Interviewer: An aspartate stands out on one loop of this site, offering its charged side chain to the binder. The target is an amidohydrolase family protein from Oenococcus oeni, possibly just one domain of it.

Target sequence: MIIDANIYWLPNEIFVSEEMTNHFLRVVPREYGVYAYQREKNKNEREFVIEKPEGSENLNYFQGDYDLSVQLENMDQAGVDTGVMKLPGCQEWLDLDLCIQFNNQMAETVKKSKGRFRALAVVPPSGDADTLRELKRCIKELHMIGHFL

Starting minibinder, 74 residues: GFTVDLEISEEDGPSFNSPSSKPSKRLIVRVTAKKDEDETEEELEEKLFKFAVAVFQIASKNYGYDSVLVEVEN

Backbone model:
């Protein structure tokens, strides 16, 4: 059995939902030298360009890369049986509302994977009571294996 | 439980995490897993996933790996 310890995942809605796109761009931590914008990579394919610092592209997020069928096909070609799903570096940027939405969609993706994925919860780094409540929900109700710090 | 047979190898190539991204360096860690007498298959699997996450956190933070595979044998 081969476990991939890190399979990057993002909800498709950050690329196609105006509300979620704008919310995600609002939480980018410009005060820490992180800049982001959305651009069209190809026809009907969007990406987020992530710059750290401004003008220096870092890890960009590409529409379609996180689709379940694409990831399962890639895992099959690589001989990977199961993977641990987590966010690609933006996990520390999200406010609690985005975290809750991402965690719900992660859990749905895990269910649709029929045992091919497990997930790590995403929560804000604050450690306040609301954050801890969300983490408990993710572990107990969404059956996640923990969270990445 | 399981034991770690630490066979570390590195591979260069396209990241299957993000097929549109640049190639990444992969760490491969081999483990032997054997269910304990009072352990369920589900409990053993949970430990293996938590181990895989812990290895990735160390490898990513301290050594710059973008990908970690845990190969489990019995």
């Amino acid at each position: 059995m081969i476990i991939d310890a890190n399979i990057y995942w993002l909800p498709n809605e950050i690329f196609v939902s105006e509300e979620m796109t704008n919310h995600f761009l609002r939480v980018v931590p410009r005060e820490y030298g992180v800049y982001a914008y959305q651009r069209e990579k190809n026809k009907n394919e969007r990406e987020f360009v992530i710059e750290k610092p401004e003008g220096s592209e870092n890890l960009n997020y590409f529409q379609g890369d996180y689709d379940l069928s694409v990831q399962l096909e890639n895992m099959d070609q690589a001989g990977v049986d199961t993977g641990v799903m987590k966010l690609p570096g933006c996990q520390e940027w999200l406010d609690l509302d985005l975290c809750i939405q991402f965690n719900n969609q992660m859990a749905e993706t895990v269910k649709k994977s029929k045992g091919r994925f497990r997930a790590l919860a995403v929560v804000p780094p604050s450690g306040d009571a609301d954050t801890l409540r969300e983490l408990k929900r993710c572990i107990k109700e969404l059956h996640m294996i923990g969270h990445f710090l | 439980g399981f034991t770690v047979d630490l066979e570390i190898s590195e591979e260069d190539g396209p990241s299957f995490n993000s097929p549109s991204s640049k190639p990444s360096k992969r760490l491969i860690v081999r483990v032997t897993a054997k269910k304990d007498e009072d352990e369920t298959e589900e409990e053993l699997e949970e430990k293996l996933f938590k181990f895989a996450v812990a290895v990735f956190q160390i490898a990513s933070k301290n050594y710059g790996y973008d990908s970690v595979l845990v190969e489990v044998e019995n």

How do they meet?

Designer: That aspartate is target Asp65, and the binder's loop hydrogen-bonds to it through Ser18 and Ser20. The binder's first helix lies against a largely hydrophobic surface, and its fourth strand pairs with the target's opening strand. All structures and binding effects here are computed, with nothing measured. Each round edits the incumbent, the best binder so far.

Interviewer: Would asparagine in place of Pro19, with glutamate in place of Ser20, likely compromise the binder's hold?

Designer: Unlikely; the predicted hold stays about the same, so the incumbent remains. Both positions give up target Asp65. Asn19 instead hydrogen-bonds to the target's Asn60 backbone and rests against Phe62, perhaps compensating.

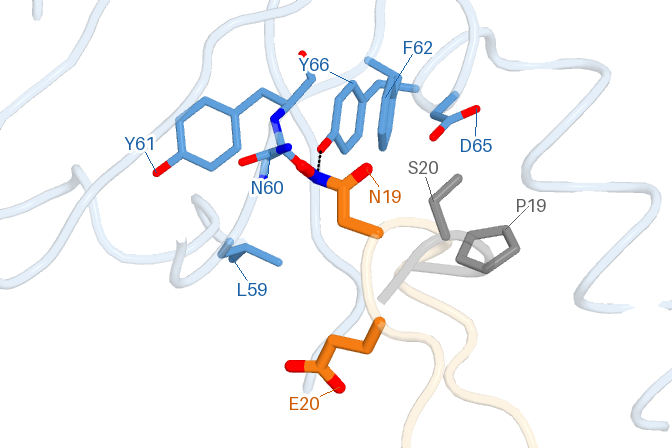
Asparagine in place of Pro19 and glutamate in place of Ser20 near target Asn60, Phe62 and Asp65, with the old binder overlaid on the new pose, old side chains gray, new ones orange and target residues blue. Here and below, any dashes link polar atoms that lie close in one sampled model; some don't hold up in repeat predictions, and the text doesn't count them.

Interviewer: Would serine in place of Asp66, with aspartate in place of Glu71, make a stronger or weaker candidate?

Designer: Neither; it seems equivalent in the prediction and isn't kept. Ser66 loses a backbone hydrogen bond to target Asn6, and binder Ser18 releases Asp65, apparently at little cost. Asp71 still meets target Ile2.

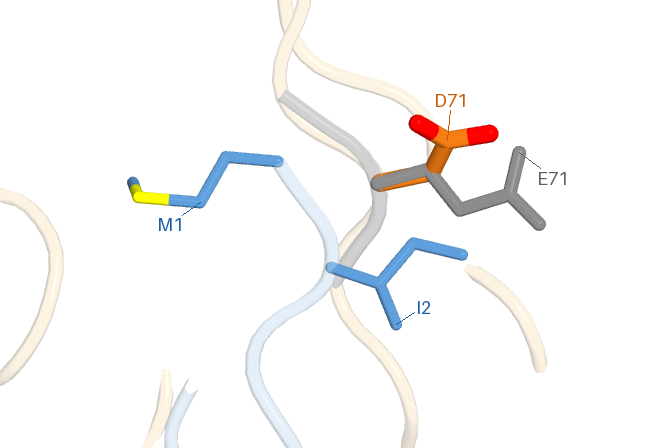
Aspartate in place of Glu71, beside target Met1 and Ile2.

Interviewer: I'm tempted to drop phenylalanine in place of both Val53 and Val72. Would I miss a better binder?

Designer: No, drop it; predicted binding declines sharply, with no reliable pose. Val53 normally nestles against target Val84 and Leu120, while Val72 pairs with Met1. Either ring might crowd its site.

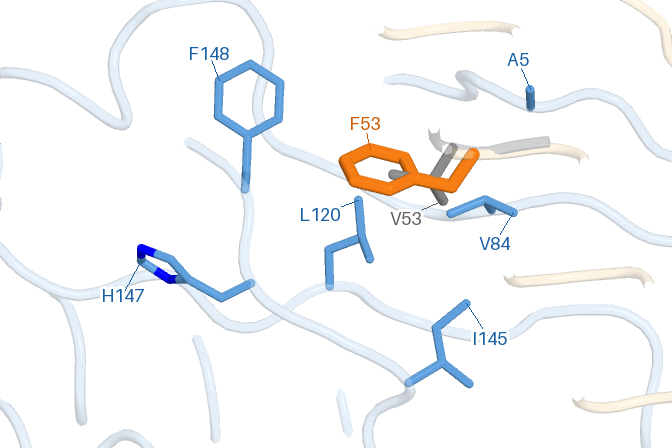
Phenylalanine in place of Val53, near target Val84, Leu120 and Ile145.

Interviewer: Do glycine in place of Asn17, alanine in place of Ser18 and proline in place of Ala52 hurt binding?

Designer: Yes, in the model they do. The loop loses hydrogen bonds to target Asn6 and Asp65. Pro52 touches target Ile3 and Ala5, but binder Glu46 loses its salt bridge to Arg118. Proline may distort the helix, though the blame can't be divided.

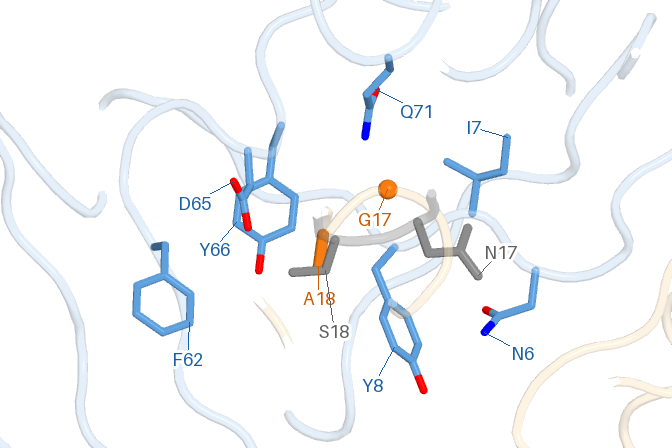
Glycine in place of Asn17 and alanine in place of Ser18, near target Asn6, Ile7 and Asp65.

Interviewer: Good or bad for binding: tryptophan in place of Phe16, isoleucine in place of Val68 and histidine in place of Val70?

Designer: Very bad, by prediction, and the pose becomes uncertain. Phe16 originally rests on target Ala78 and Val80, and the valines pair with Ala5 and Ile3. All three replacements are larger, so crowding is plausible.

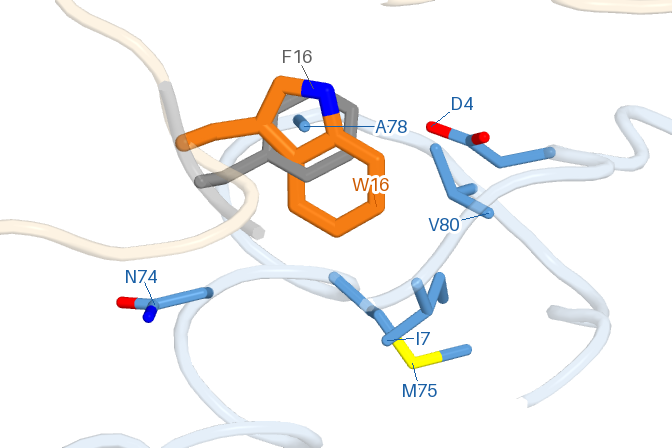
Tryptophan in place of Phe16, near target Met75, Ala78 and Val80.

Interviewer: True or false: tyrosine in place of Phe16, glycine in place of Ser21 and arginine in place of Ala52 give looser binding than the incumbent's.

Designer: True, far looser as modelled, without a trustworthy pose. Ser21 only grazes the target. The other edits bring a hydroxyl toward target Ala78 and Val80 and a long, charged chain toward Ala5, both potentially awkward against nonpolar surfaces.

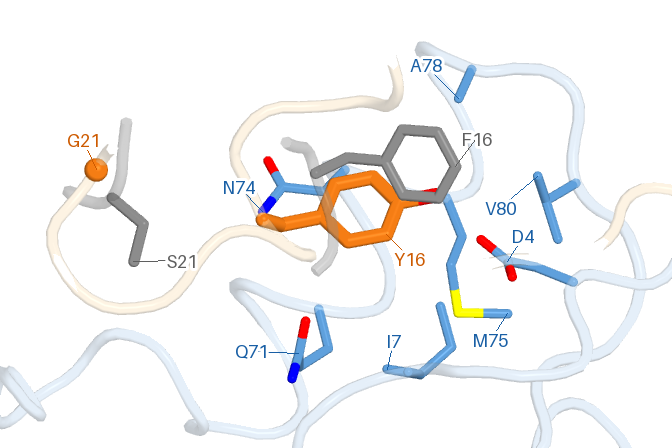
Tyrosine in place of Phe16 and glycine in place of Ser21, with target Ile7, Ala78 and Val80.

Interviewer: Would glutamate in place of Ser20, with arginine in place of Ala52, likely compromise the hold?

Designer: Yes, severely, the prediction suggests, and again no dependable pose emerges. Glu20 is tolerated in the first round, albeit with another partner. Suspicion therefore falls on Arg52, which may not fit where alanine meets target Ala5.

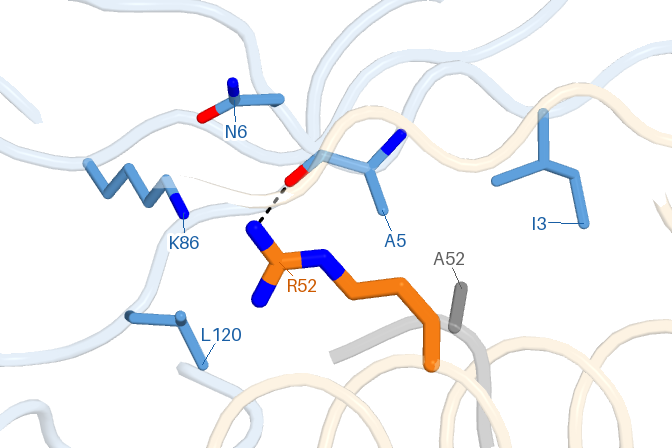
Arginine in place of Ala52, near target Ile3, Ala5 and Lys86.

Interviewer: Stronger or weaker with alanine in place of Pro19 and methionine in place of Val53?

Designer: Weaker, it seems from the model. Ala19 loses proline's contact with target Asp65. Met53 retains Val84 and Leu120 and reaches Ile145, but binder Phe56 slips off target Phe148. The longer chain may displace its helix neighbour.

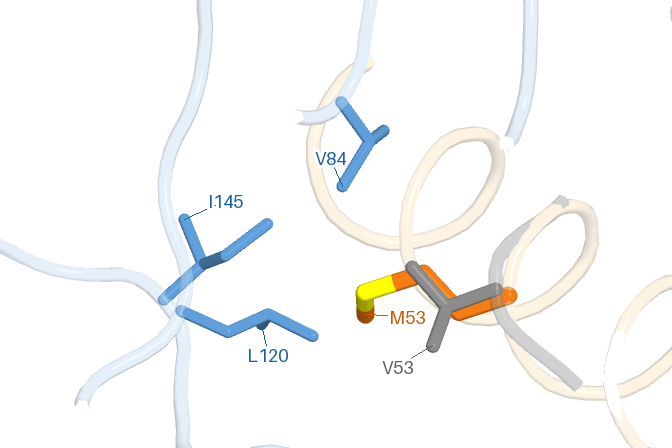
Methionine in place of Val53, with target Val84, Leu120 and Ile145.

Interviewer: Would I miss a better binder by dropping glutamine in place of Ser20 with threonine in place of Leu48?

Designer: No, drop it; computed binding declines. Gln20 keeps target Phe62, but neither it nor Ser18 bonds to Asp65. Thr48 only brushes target Ile3, and binder Ala52 leaves Ala5. Since the first round tolerates losing Ser20's bonds, the helix edit may contribute.

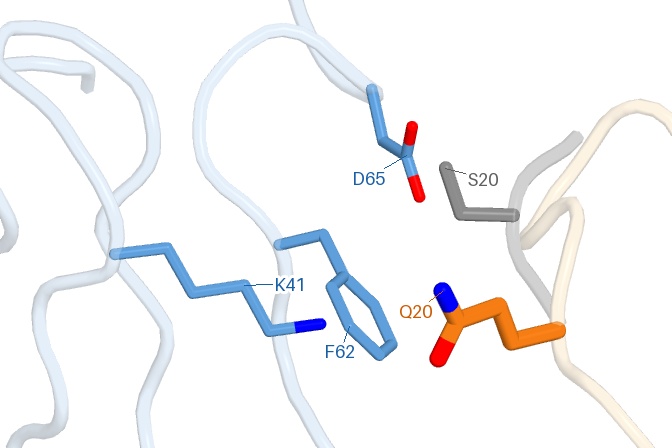
Glutamine in place of Ser20, near target Phe62 and Asp65.

Interviewer: Does phenylalanine in place of both Ala52 and Glu71 hurt binding?

Designer: Yes, badly in the prediction, leaving no convincing pose. The original residues touch target Ala5 and Ile2, respectively. Every larger residue at 52 has accompanied a decline, suggesting little room there, although none comes alone.

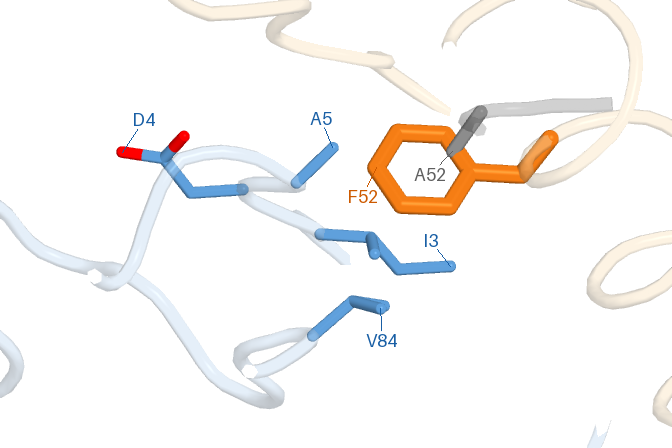
Phenylalanine in place of Ala52, near target Ile3, Ala5 and Val84.

Interviewer: Good or bad: asparagine in place of Ser18 and isoleucine in place of Val68?

Designer: Bad for predicted binding. Asn18 trades the hydrogen bond to target Asp65 for contact with Tyr8. Ile68 preserves backbone pairing with target Ala5, but both it and binder Ala52 stop packing there. The extra carbon may spoil a close fit.

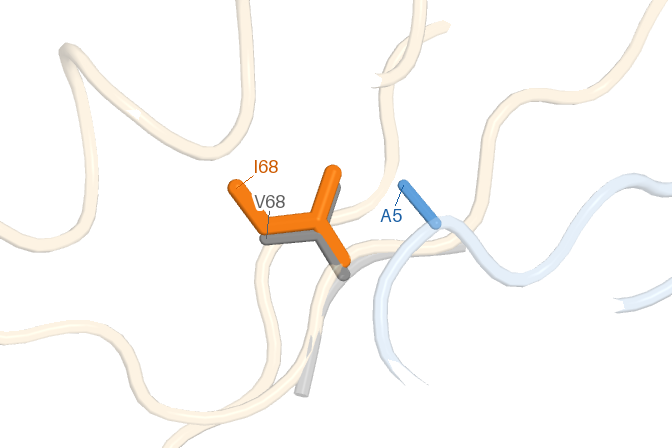
Isoleucine in place of Val68, beside target Ala5.

Interviewer: True or false: methionine in place of Ser20, with serine in place of Val53, binds less tightly than the incumbent.

Designer: False; modelled binding is roughly equal, and the incumbent stays. Met20 finds no stable partner, Ser53 merely skims target Leu120, and the contacts with Arg118's charge and from binder Phe56 to Phe148 disappear. These losses don't explain the level result.

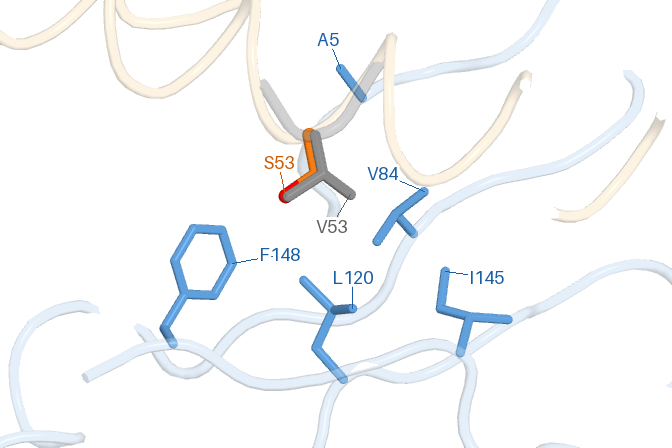
Serine in place of Val53, near target Val84, Leu120 and Phe148.

Interviewer: Would histidine in place of Phe56, with asparagine in place of Glu71, likely compromise the hold?

Designer: Unlikely; the predicted hold barely changes, so neither edit is adopted. His56 keeps target Asn6 and hydrogen-bonds to Lys86, possibly offsetting lost packing on Phe148. Asn71 still lies against target Ile2.

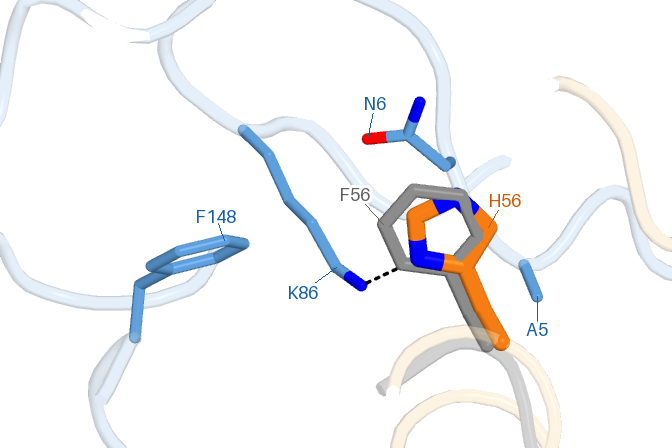
Histidine in place of Phe56, with target Asn6, Lys86 and Phe148.

Interviewer: Would isoleucine in place of Phe16, with proline in place of Ser18, be stronger or weaker?

Designer: Stronger, the prediction says, and this becomes the incumbent. Ile16 keeps target Ala78 and Val80 while adding Ile7 and Met75, so a branched chain may fit this hydrophobic patch better than a ring. Pro18 exchanges a hydrogen bond for packing against target Asp65 and Tyr66, and may stiffen the loop. Either edit could be responsible.

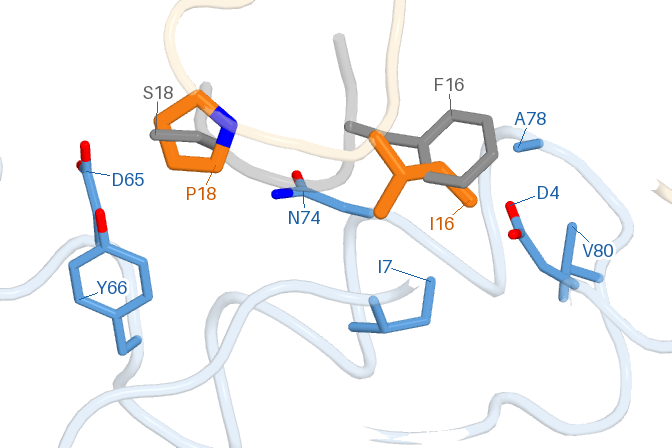
Isoleucine in place of Phe16 and proline in place of Ser18, with target Ile7, Asp65, Tyr66 and Val80.

Interviewer: I'm tempted to drop phenylalanine in place of Glu45, leucine in place of Phe49 and aspartate in place of Ser67. Would I miss a better binder?

Designer: Yes, keep them; predicted binding improves, and all three join the incumbent. Glu45 has no lasting contact, whereas Phe45 covers target Met1, Ile3 and Thr82. The smaller Leu49 cedes Thr82 but retains Ile3, Arg118 and Ile145. Asp67 swaps a hydrogen bond to target Asp4 for one to the Asn6 backbone, leaving two negative charges close together. The added hydrophobic cover may outweigh that repulsion.

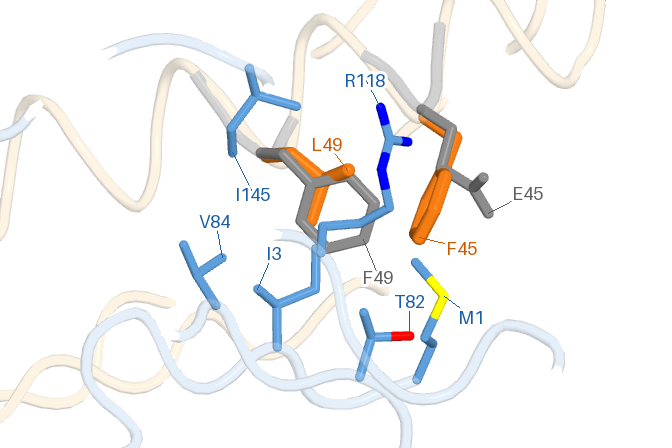
Leucine in place of Phe49 and phenylalanine in place of Glu45, with target Met1, Ile3, Thr82 and Ile145.

Interviewer: Does glycine in place of Asn17, with lysine in place of Glu71, hurt binding?

Designer: No, the pair is predicted to help, and both carry forward. Asn17's hydrogen bonds to the target's Asn6 and Tyr8 backbone give way to one from Gly17's backbone to Asn74. Binder Pro19 gains target Asp65 and Val70, and Ser20 gains Phe62, while Lys71 keeps Ile2. Glycine may let the loop settle differently, but it also appears in a weaker variant, so context probably matters.

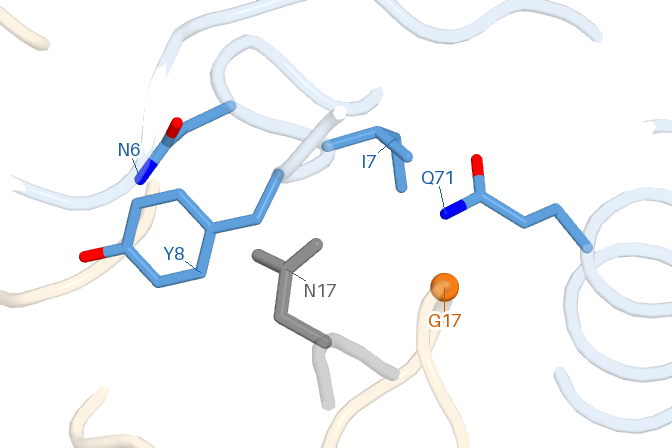
Glycine in place of Asn17, near target Asn6, Ile7 and Tyr8.

Interviewer: Good or bad: asparagine in place of both Ser20 and Asp67?

Designer: Very bad, as computed, so neither is kept. Asn67 removes the charge conflict and hydrogen-bonds to target Asp4, which looks favorable. But Asn20 loses target Phe62 and Asp65, and binder Gly17 and Pro19 also let go. The loop's loosening is the likelier cause, though the edits aren't separated.

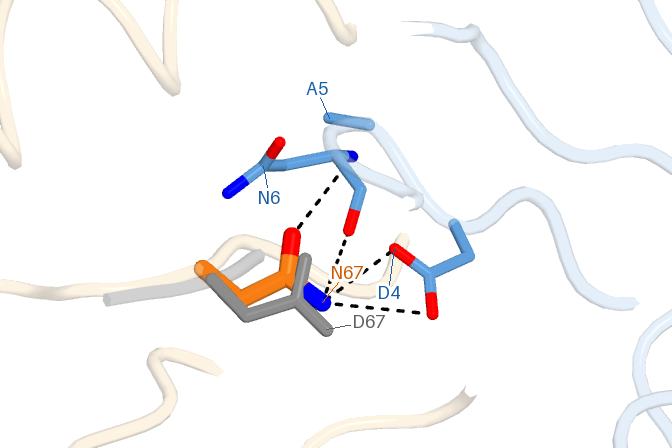
Asparagine in place of Asp67, beside target Asp4, Ala5 and Asn6.

Interviewer: Which design comes out best?

Designer: The incumbent carrying Ile16, Gly17, Pro18, Phe45, Leu49, Asp67 and Lys71. It is predicted to bind far better than the start, with a confidently modelled interface.

Final sequence: GFTVDLEISEEDGPSIGPPSSKPSKRLIVRVTAKKDEDETEEELFEKLLKFAVAVFQIASKNYGYDDVLVKVEN

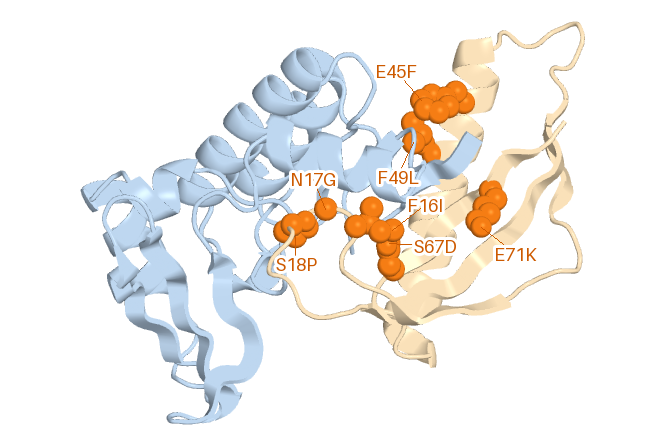
The final complex, with the target pale blue, the binder pale orange and side chains that differ from the start as orange spheres.

Interviewer: What does this target want from a binder?

Designer: In the binder's loop, the predictions favor a branched hydrophobe at 16 against target Ile7, Met75, Ala78 and Val80, followed by glycine and two prolines. Ser20 bonds to target Asp65; it seems replaceable in the starting loop but is best retained in the revised one.

On the helix, they favor hydrophobic Phe45 and Leu49 over target Ile3, Glu46 opposite Arg118, a small residue at 52, a compact one at 53, and a ring at 56 beside target Lys86. The binder's valines at 68, 70 and 72 maintain backbone pairing with the target's opening strand, while 71 accepts several polar side chains.

They caution against larger rings at 16, proline or bulk at 52, long or bulky chains at 53, and enlarging the strand valines. Because the edits come in groups, each preference remains an inference.